# Shaping a minibinder for a MoaF-like domain

A surface that mixes hydrophobic side chains with charges and exposed backbone poses a chemical problem. A binder must cover the nonpolar parts without stranding polar groups away from water. Our target, a MoaF-like domain-containing protein from Actinomycetes, offers such a surface on its strands and loops, and our binder is a helical protein of 74 residues.

Target sequence: MTSPDAAPHPTASLPPQEDHVDGPSSTALAGAVLEYRYTRGTRYRLSFDHDGHVTFAELDAAPGGLPAPVLDYRARELRPGLVLVHWIVKPAAIHVTLAVDLTAGTVYAAAMMPPNRWEFWDSGVIDSVTRVAADGTPLPG

Starting binder: VDLDSTDWSAEEIKDPEVKRALVELLDRYLDRLLDHGPAVISAYLFFVKEVVGYRMPDVYEEVVRRARRKLRER

The two are predicted to dock like this:
Amino acid sequence: MTSPDAAPHPTASLPPQEDHVDGPSSTALAGAVLEYRYTRGTRYRLSFDHDGHVTFAELDAAPGGLPAPVLDYRARELRPGLVLVHWIVKPAAIHVTLAVDLTAGTVYAAAMMPPNRWEFWDSGVIDSVTRVAADGTPLPG
Amino acid sequence: VDLDSTDWSAEEIKDPEVKRALVELLDRYLDRLLDHGPAVISAYLFFVKEVVGYRMPDVYEEVVRRARRKLRER
């Protein structure tokens, strides 16, 4: 049974949502390089640039792998040091959401790919956080 | 077995026919992605590793072998 509750709204009559609901993407993670590990043991590096991009790499992967993906992300700082991050690998329809808790040193991950029953659900411990400038130069502290 | 789900039983993750079917499913997804380049393939393989590779490392390794071959042949 399809749900008529999902009928589209006439968007032309609604106020703009961007400034109230969605807002600008947070820059709280701009320049951050996080290294963390999931409870399953896999270790990753997430690198956030200053232009709204993220790349990730598995730290224990054999050399000579495929290039790191560069992806657009959106972020919302829910409170100081707690950042909700989302990106989509559009051709594969892979959706990744992370809750990055810099205060507690944890990451929570929810990711899925179609069919919508293919999912990844885990948490992780942040081993390090560093920052880089817009030109890629490491920042002190 | 329901290949659209990740709720595989311990019996299912050892079954050679389930493994073969998963490789073929993932290979079909891989074919859809080839024109988008190696970085998209890398992101796809990352997801496959996290969902499938933990439980069935041989399935993941075969998908990686196929991905590398397909990229070389382009």

All structures and binding effects here are computed predictions, not measurements. Each mutant is made from, and compared with, the best design so far, called the template. Changes are always in the binder, and target residues are identified as such.

## D4L/T6R/E50V/Y54E

D4L/T6R/E50V/Y54E weakens predicted binding. In helix 3, E50 hydrogen-bonds to the target's R40 and Y44, whereas nonpolar V50 only packs against target F120. Position 54 nearly lets go of target R40. In the N-terminal loop, L4 keeps its backbone bond to target W118, but R6 finds no steady partner. The lost polar contacts plausibly contribute, and the template stays.

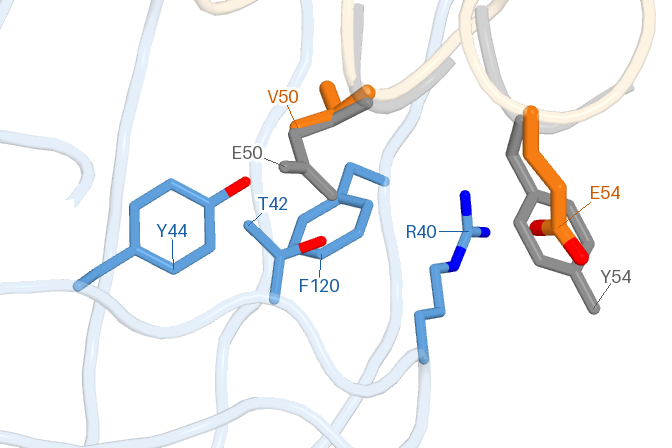
E50V and Y54E near target R40, T42, Y44 and F120, with old side chains gray, new ones orange and target residues blue. Dashes in these pictures mark polar contacts in a single prediction; only those that persist from model to model count as bonds in the text.

## A39I/V40F/S42I/F47Q

As far as predicted binding goes, A39I/V40F/S42I/F47Q is strongly detrimental. No reliable bound structure emerges, so we reason from the template. There F47 rests against the target's I94, A111, M112, M113 and W118, a nonpolar patch likely ill suited to glutamine. The other changes enlarge helix 3 residues facing target L66, P69 and P91, and may crowd them.

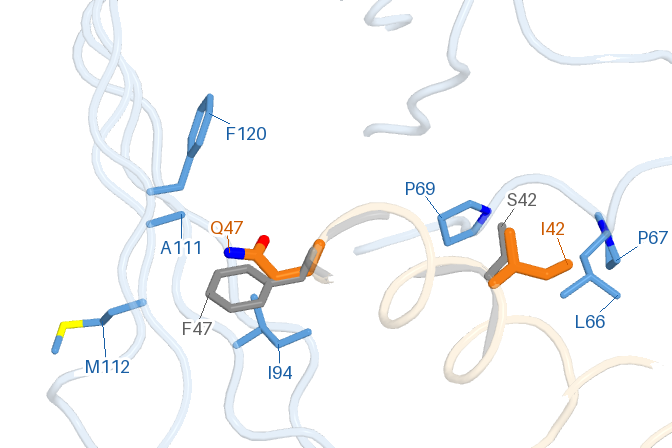
F47Q and S42I, with the mutant laid onto the template's pose, near target L66, P67, I94 and A111.

## I41K/Y44K

Predicted binding, given I41K/Y44K, drops sharply. In the template, I41 touches target L66 and the binder's Y44 lies against target M113. Both changes put a charge beside a hydrophobic partner. The cost of stripping water from those charges may explain why the mutant cannot be placed with confidence.

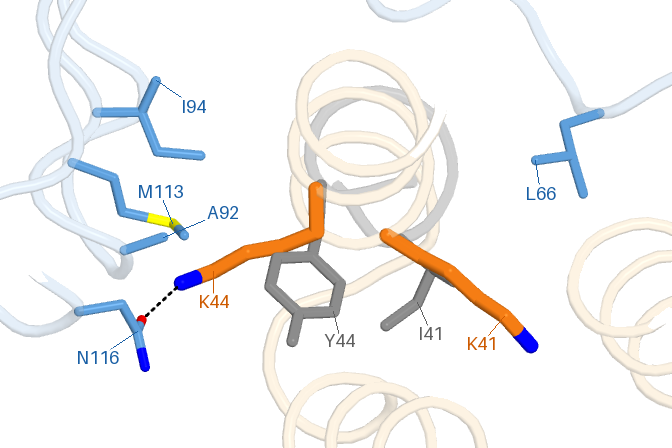
Y44K and I41K near target L66, A92, I94 and M113.

## F47R/K49M

F47R/K49M greatly weakens predicted binding, and its position on the target is uncertain. Arginine would bring a charge into the hydrophobic patch that F47 covers, while methionine cannot reproduce the salt bridge from K49 to target E58. Either could be costly.

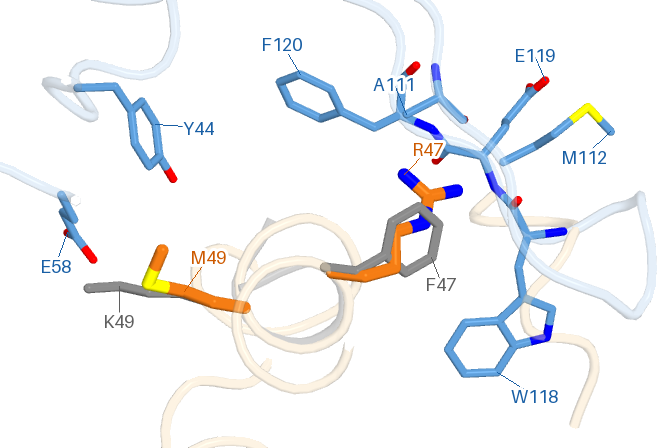
F47R and K49M, with the mutant superimposed on the template's pose, near target E58, A111, M112 and W118.

## D2S/Y44E/F47L/K49R

For predicted binding, D2S/Y44E/F47L/K49R is highly detrimental, again with no dependable model of the complex. D2S removes the charge that pairs with target R117, and Y44E puts an acid where a ring meets target M113. F47L and K49R conserve hydrophobicity and charge respectively, but cannot be judged in this company. The starting design remains the template.

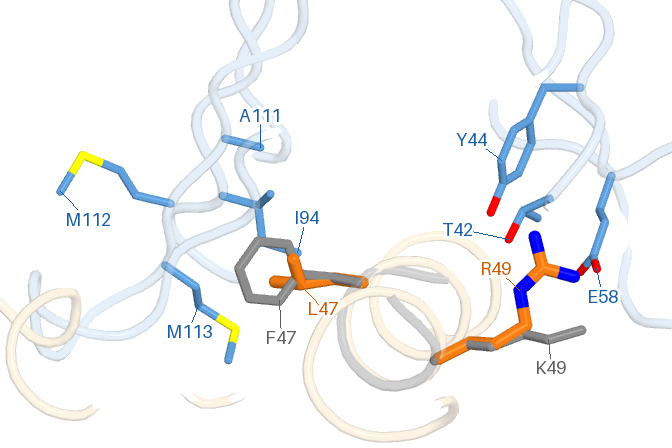
F47L and K49R, with the mutant overlaid on the template's pose, near target E58, I94, A111 and M113.

## Y29K/R68Y

With Y29K/R68Y, predicted binding rises. In helix 2, Y29 simply packs against target M113. K29 keeps that contact and adds both packing and a backbone hydrogen bond at target A92. Lysine can do both because its long hydrocarbon stem ends in a donor. In helix 4, R68 only grazes target G65, while Y68 settles against target L66. The binder's D4 also gains a backbone bond to target R117. We carry both changes into a new template.

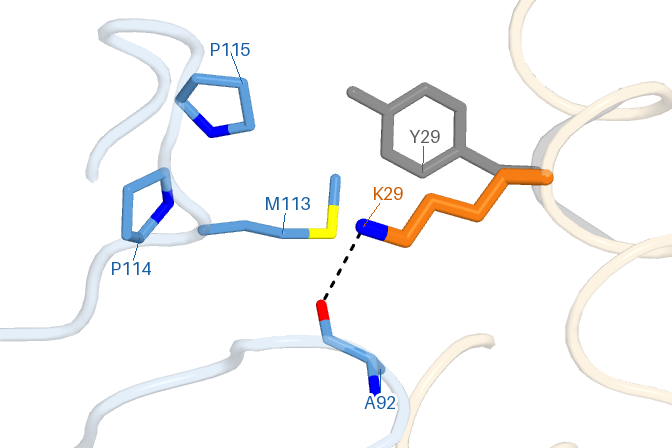
Y29K near target A92, M113, P114 and P115.

## D4A/T6Y

D4A/T6Y weakens binding in the prediction. A4 loses the packing on target N116 and the backbone bond to target R117, and Y6 fails to keep threonine's contact with target W118. The neighbors suffer too: D2 loses its salt bridge and L3 its backbone bond. The N-terminal loop seems to engage as a unit.

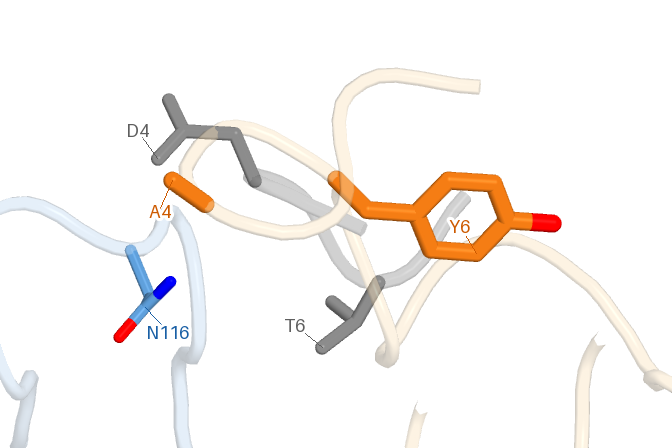
D4A and T6Y near target N116, with the old binder laid onto the new pose.

## L25M/S42Q

As far as modelled binding goes, L25M/S42Q is beneficial. M25, in helix 2, lies against target W118 just as leucine does. S42 packs only on target L66, while the longer Q42 also reaches target P69. Nearby, the binder's Y44 and F46 gain contacts, suggesting that helix 3 sits more snugly. This pair joins the template.

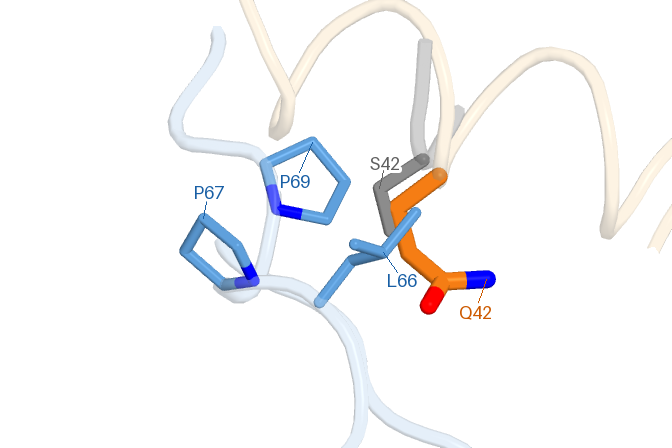
S42Q near target L66, P67 and P69.

## L22V/K29I

Predicted binding, given L22V/K29I, falls steeply. V22 still touches target W118 and I29 still touches target M113. Isoleucine, however, has no side-chain donor, and both the hydrogen bond and the packing at target A92 disappear. The salt bridge from D2 is also lost, so the damage may extend beyond position 29.

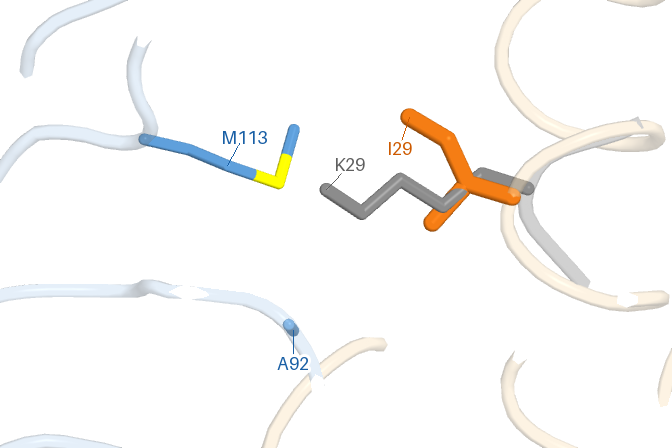
K29I near target A92 and M113.

## P38L/Y44V

P38L/Y44V weakens computed binding. L38 takes over proline's contact with target P67, but V44 is too short to replace the ring lying on target I94 and M113. Binder residues 29, 42 and 43 lose some packing as well. Hydrophobicity without reach appears insufficient at position 44.

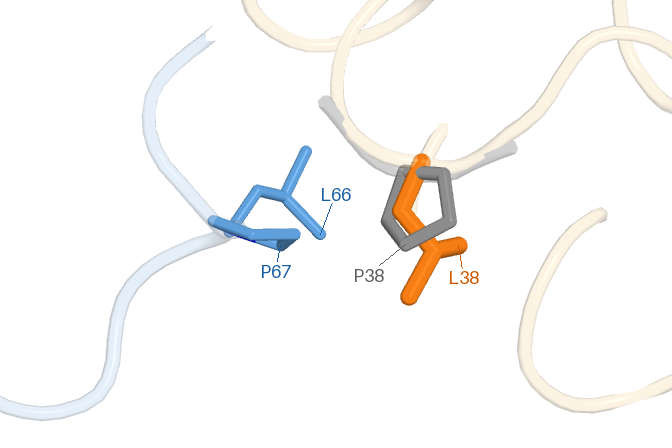
P38L near target L66 and P67.

## M25L/A39G/L45I/L71F

For predicted binding, M25L/A39G/L45I/L71F is detrimental. Positions 25 and 71 keep their partners, target W118 and L66, while 39 and 45 remain marginal. New hydrogen bonds even appear elsewhere, so the contacts do not explain the result. Glycine's poor helix propensity is one possible cause.

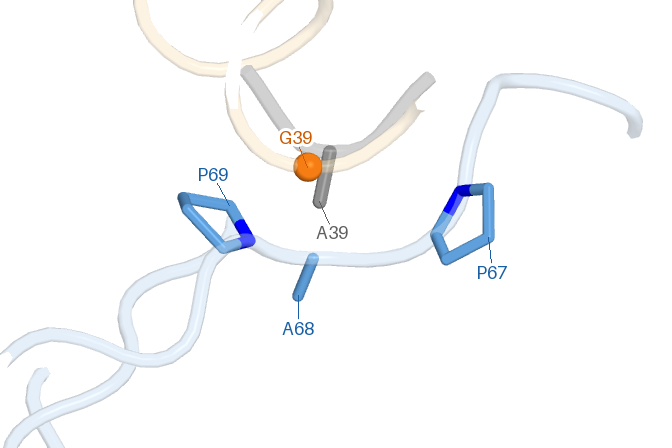
A39G near target P67, A68 and P69.

## D4E/K29V

Given D4E/K29V, expected binding drops a long way. E4 retains the negative charge, yet only skims the target's N116, R117 and W118, losing aspartate's packing and backbone bond. Short, nonpolar V29 has no steady contact where lysine spans target A92 and M113. Both sites seem sensitive to side-chain length.

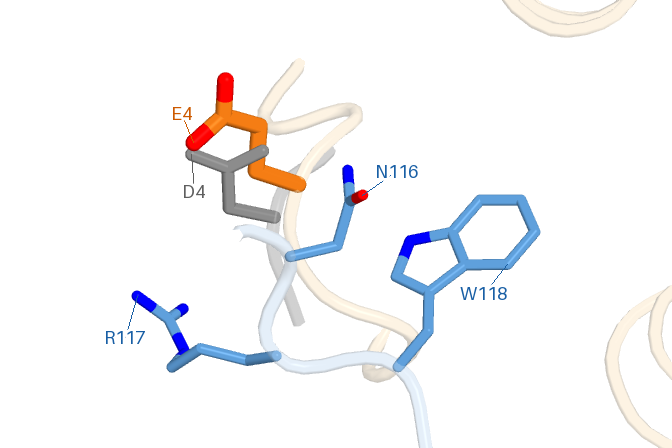
D4E near target N116, R117 and W118.

## D2E/P38S/Y44S/L71V

D2E/P38S/Y44S/L71V markedly weakens predicted binding. E2 loses the salt bridge to target R117 despite keeping its charge. The serines give up packing on target P67, I94 and M113, though V71 still meets target L66. K29 also lets go of target A92, as it partly does alongside Y44V, hinting that the ring at 44 supports this region.

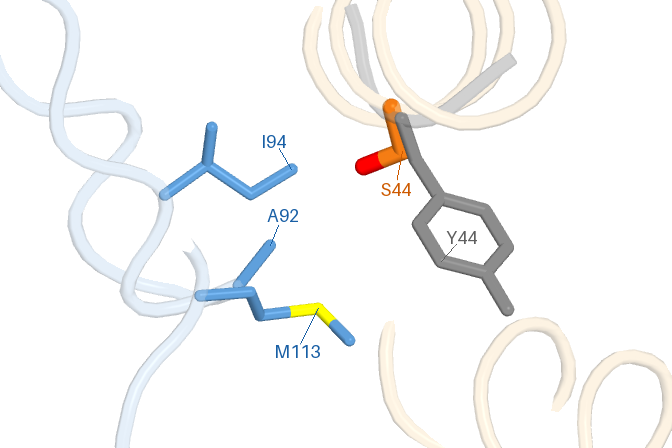
Y44S near target A92, I94 and M113.

## S5W/Q42W

As far as predicted binding goes, S5W/Q42W is very detrimental. W5 packs on target R117, which serine hardly reaches, and W42 spreads beyond glutamine's partners to target F56, A57, P67 and A68. Meanwhile D2 loses its salt bridge and A43 its contact with target P69. The large rings may win contacts by displacing their neighbors.

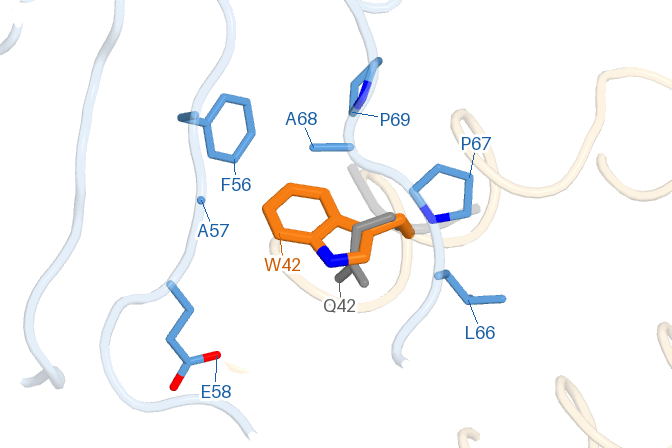
Q42W near target F56, A57 and the L66–P69 loop.

## K29Y/I41V/Q42S/K49R

Modelled binding, given K29Y/I41V/Q42S/K49R, drops sharply. Here Y29 reproduces lysine's contacts, including the hydrogen bond to target A92, so that bond alone does not secure a good outcome. R49 keeps the salt bridge to target E58, and position 41 remains peripheral. S42 loses target P69, and the binder's D4 and Y44 lose contacts, but these losses only partly explain so large a fall.

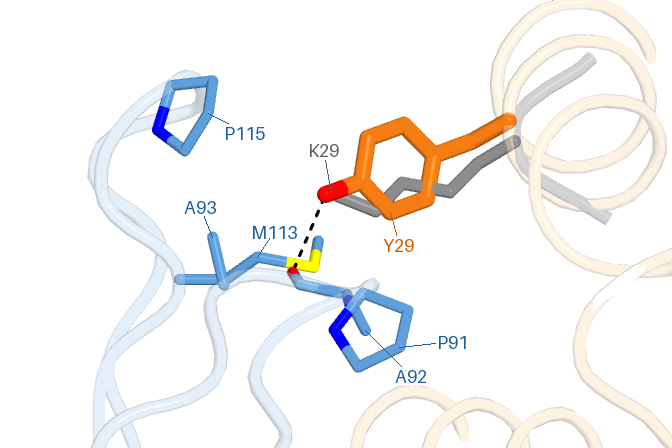
K29Y near target P91, A92, A93 and M113.

## S5F/T6Y/A39Y/Q42Y

S5F/T6Y/A39Y/Q42Y greatly weakens predicted binding. Each ring adds contacts: F5 with target R117, Y6 with target E119, Y39 with target P67 and P69, and Y42 with target P63, A68 and the backbone of E58. Yet the binder's A43 and Y44 lose packing on target P69 and I94. As with the tryptophans, bulk may disturb the seating of helix 3, and the template is unchanged.

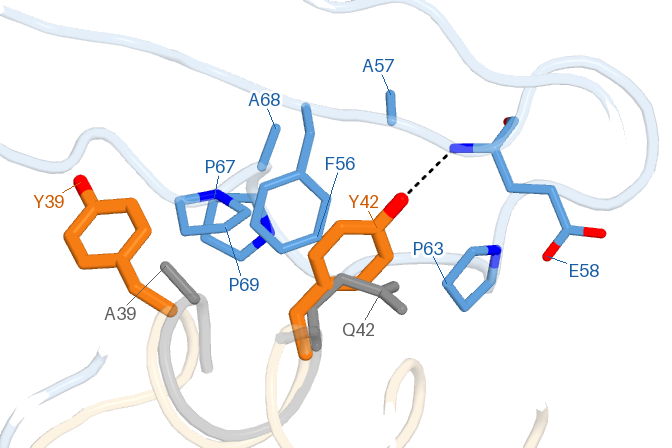
Q42Y and A39Y near target E58, P63, P67, A68 and P69.

## T6G/H36Y/F46S/Y54H

For predicted binding, T6G/H36Y/F46S/Y54H is beneficial. Y36, in helix 2, keeps histidine's contact with target P91, and H54 still packs on target R40 and hydrogen-bonds to target T42. G6 nearly leaves target W118, while S46 gives up phenylalanine's broad packing around target Y44 and F56. A39 gains target P67, but the contacts do not account for the improvement. All four changes enter the template, with no individual credit.

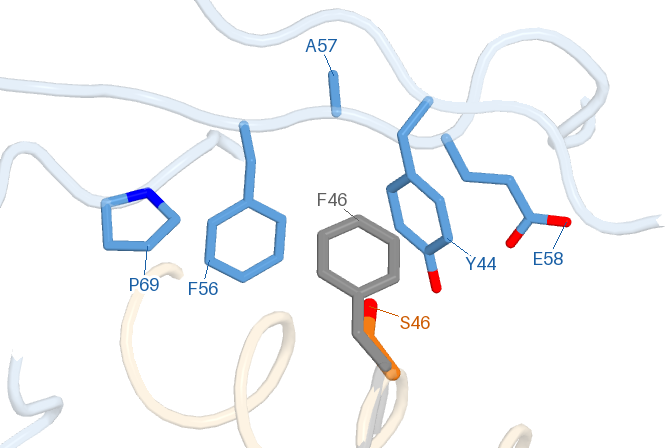
F46S near target Y44, F56, A57, E58 and P69.

## M25L/L33R/P38S/V40T

With M25L/L33R/P38S/V40T, predicted binding falls steeply. L25, S38 and T40 keep their predecessors' partners. R33, however, abandons leucine's packing on target P91 and hydrogen-bonds to the backbone of target A92, while K29 loses its hold there. The two positive side chains may compete for that site. The template stays.

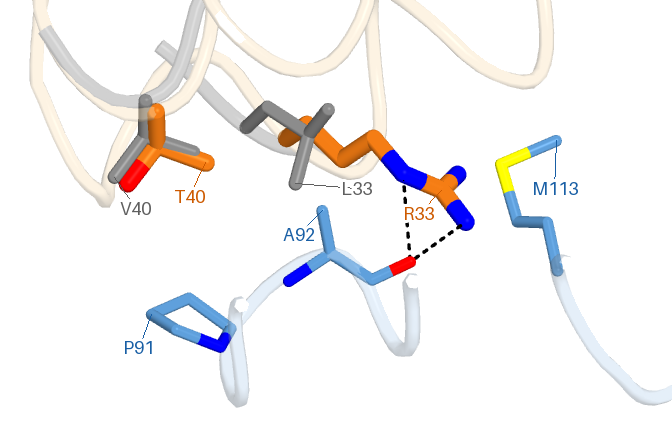
L33R and V40T near target P91, A92 and M113.

## The resulting design

The best design carries T6G/L25M/Y29K/H36Y/S42Q/F46S/Y54H/R68Y. It is predicted to bind far better than the starting binder, with a confidently modelled interface.

Final binder: VDLDSGDWSAEEIKDPEVKRALVEMLDRKLDRLLDYGPAVIQAYLSFVKEVVGHRMPDVYEEVVRRAYRKLRER

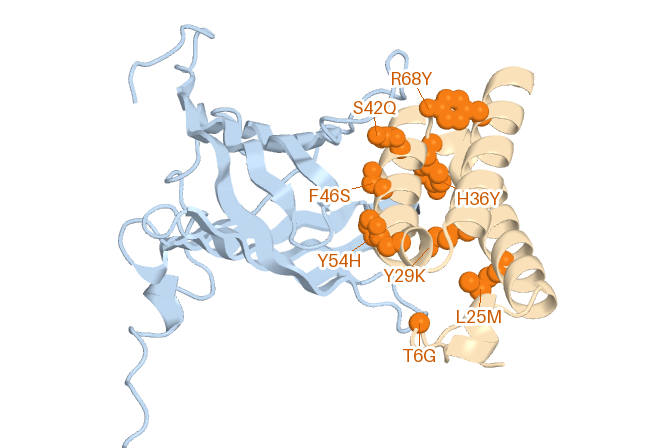
The final complex, with the target pale blue, the binder pale orange and side chains that differ from the start as orange spheres.

## What this target wants

Because changes come in groups, preferences at single positions are inferences. The predictions favor a hydrophobic center: F47 on the patch around target I94 and M113, a large ring at binder position 44, and W8, L22, M25, L26, V51 and V52 around target W118. Nonpolar L33 and V40, with Y36, cover target P91, while I41, Y68 and L71 meet target L66.

Around this center, they favor polar groups of suitable length. K29 reaches the backbone of target A92, K49 pairs with target E58, and E50 and H54 engage the region around target R40 and T42. D2 and D4 hold the N-terminal loop against target R117. Glutamine suits position 42, and position 46 can be small.

The predictions disfavor charges at binder positions 33, 41, 44 and 47, small side chains at 44, branched nonpolar ones at 29, replacements for either N-terminal loop aspartate at 2 or 4, and bulky rings at 5, 6, 39 and 42. Extra contacts appear to be worth little when they come at the expense of those already holding the binder in place.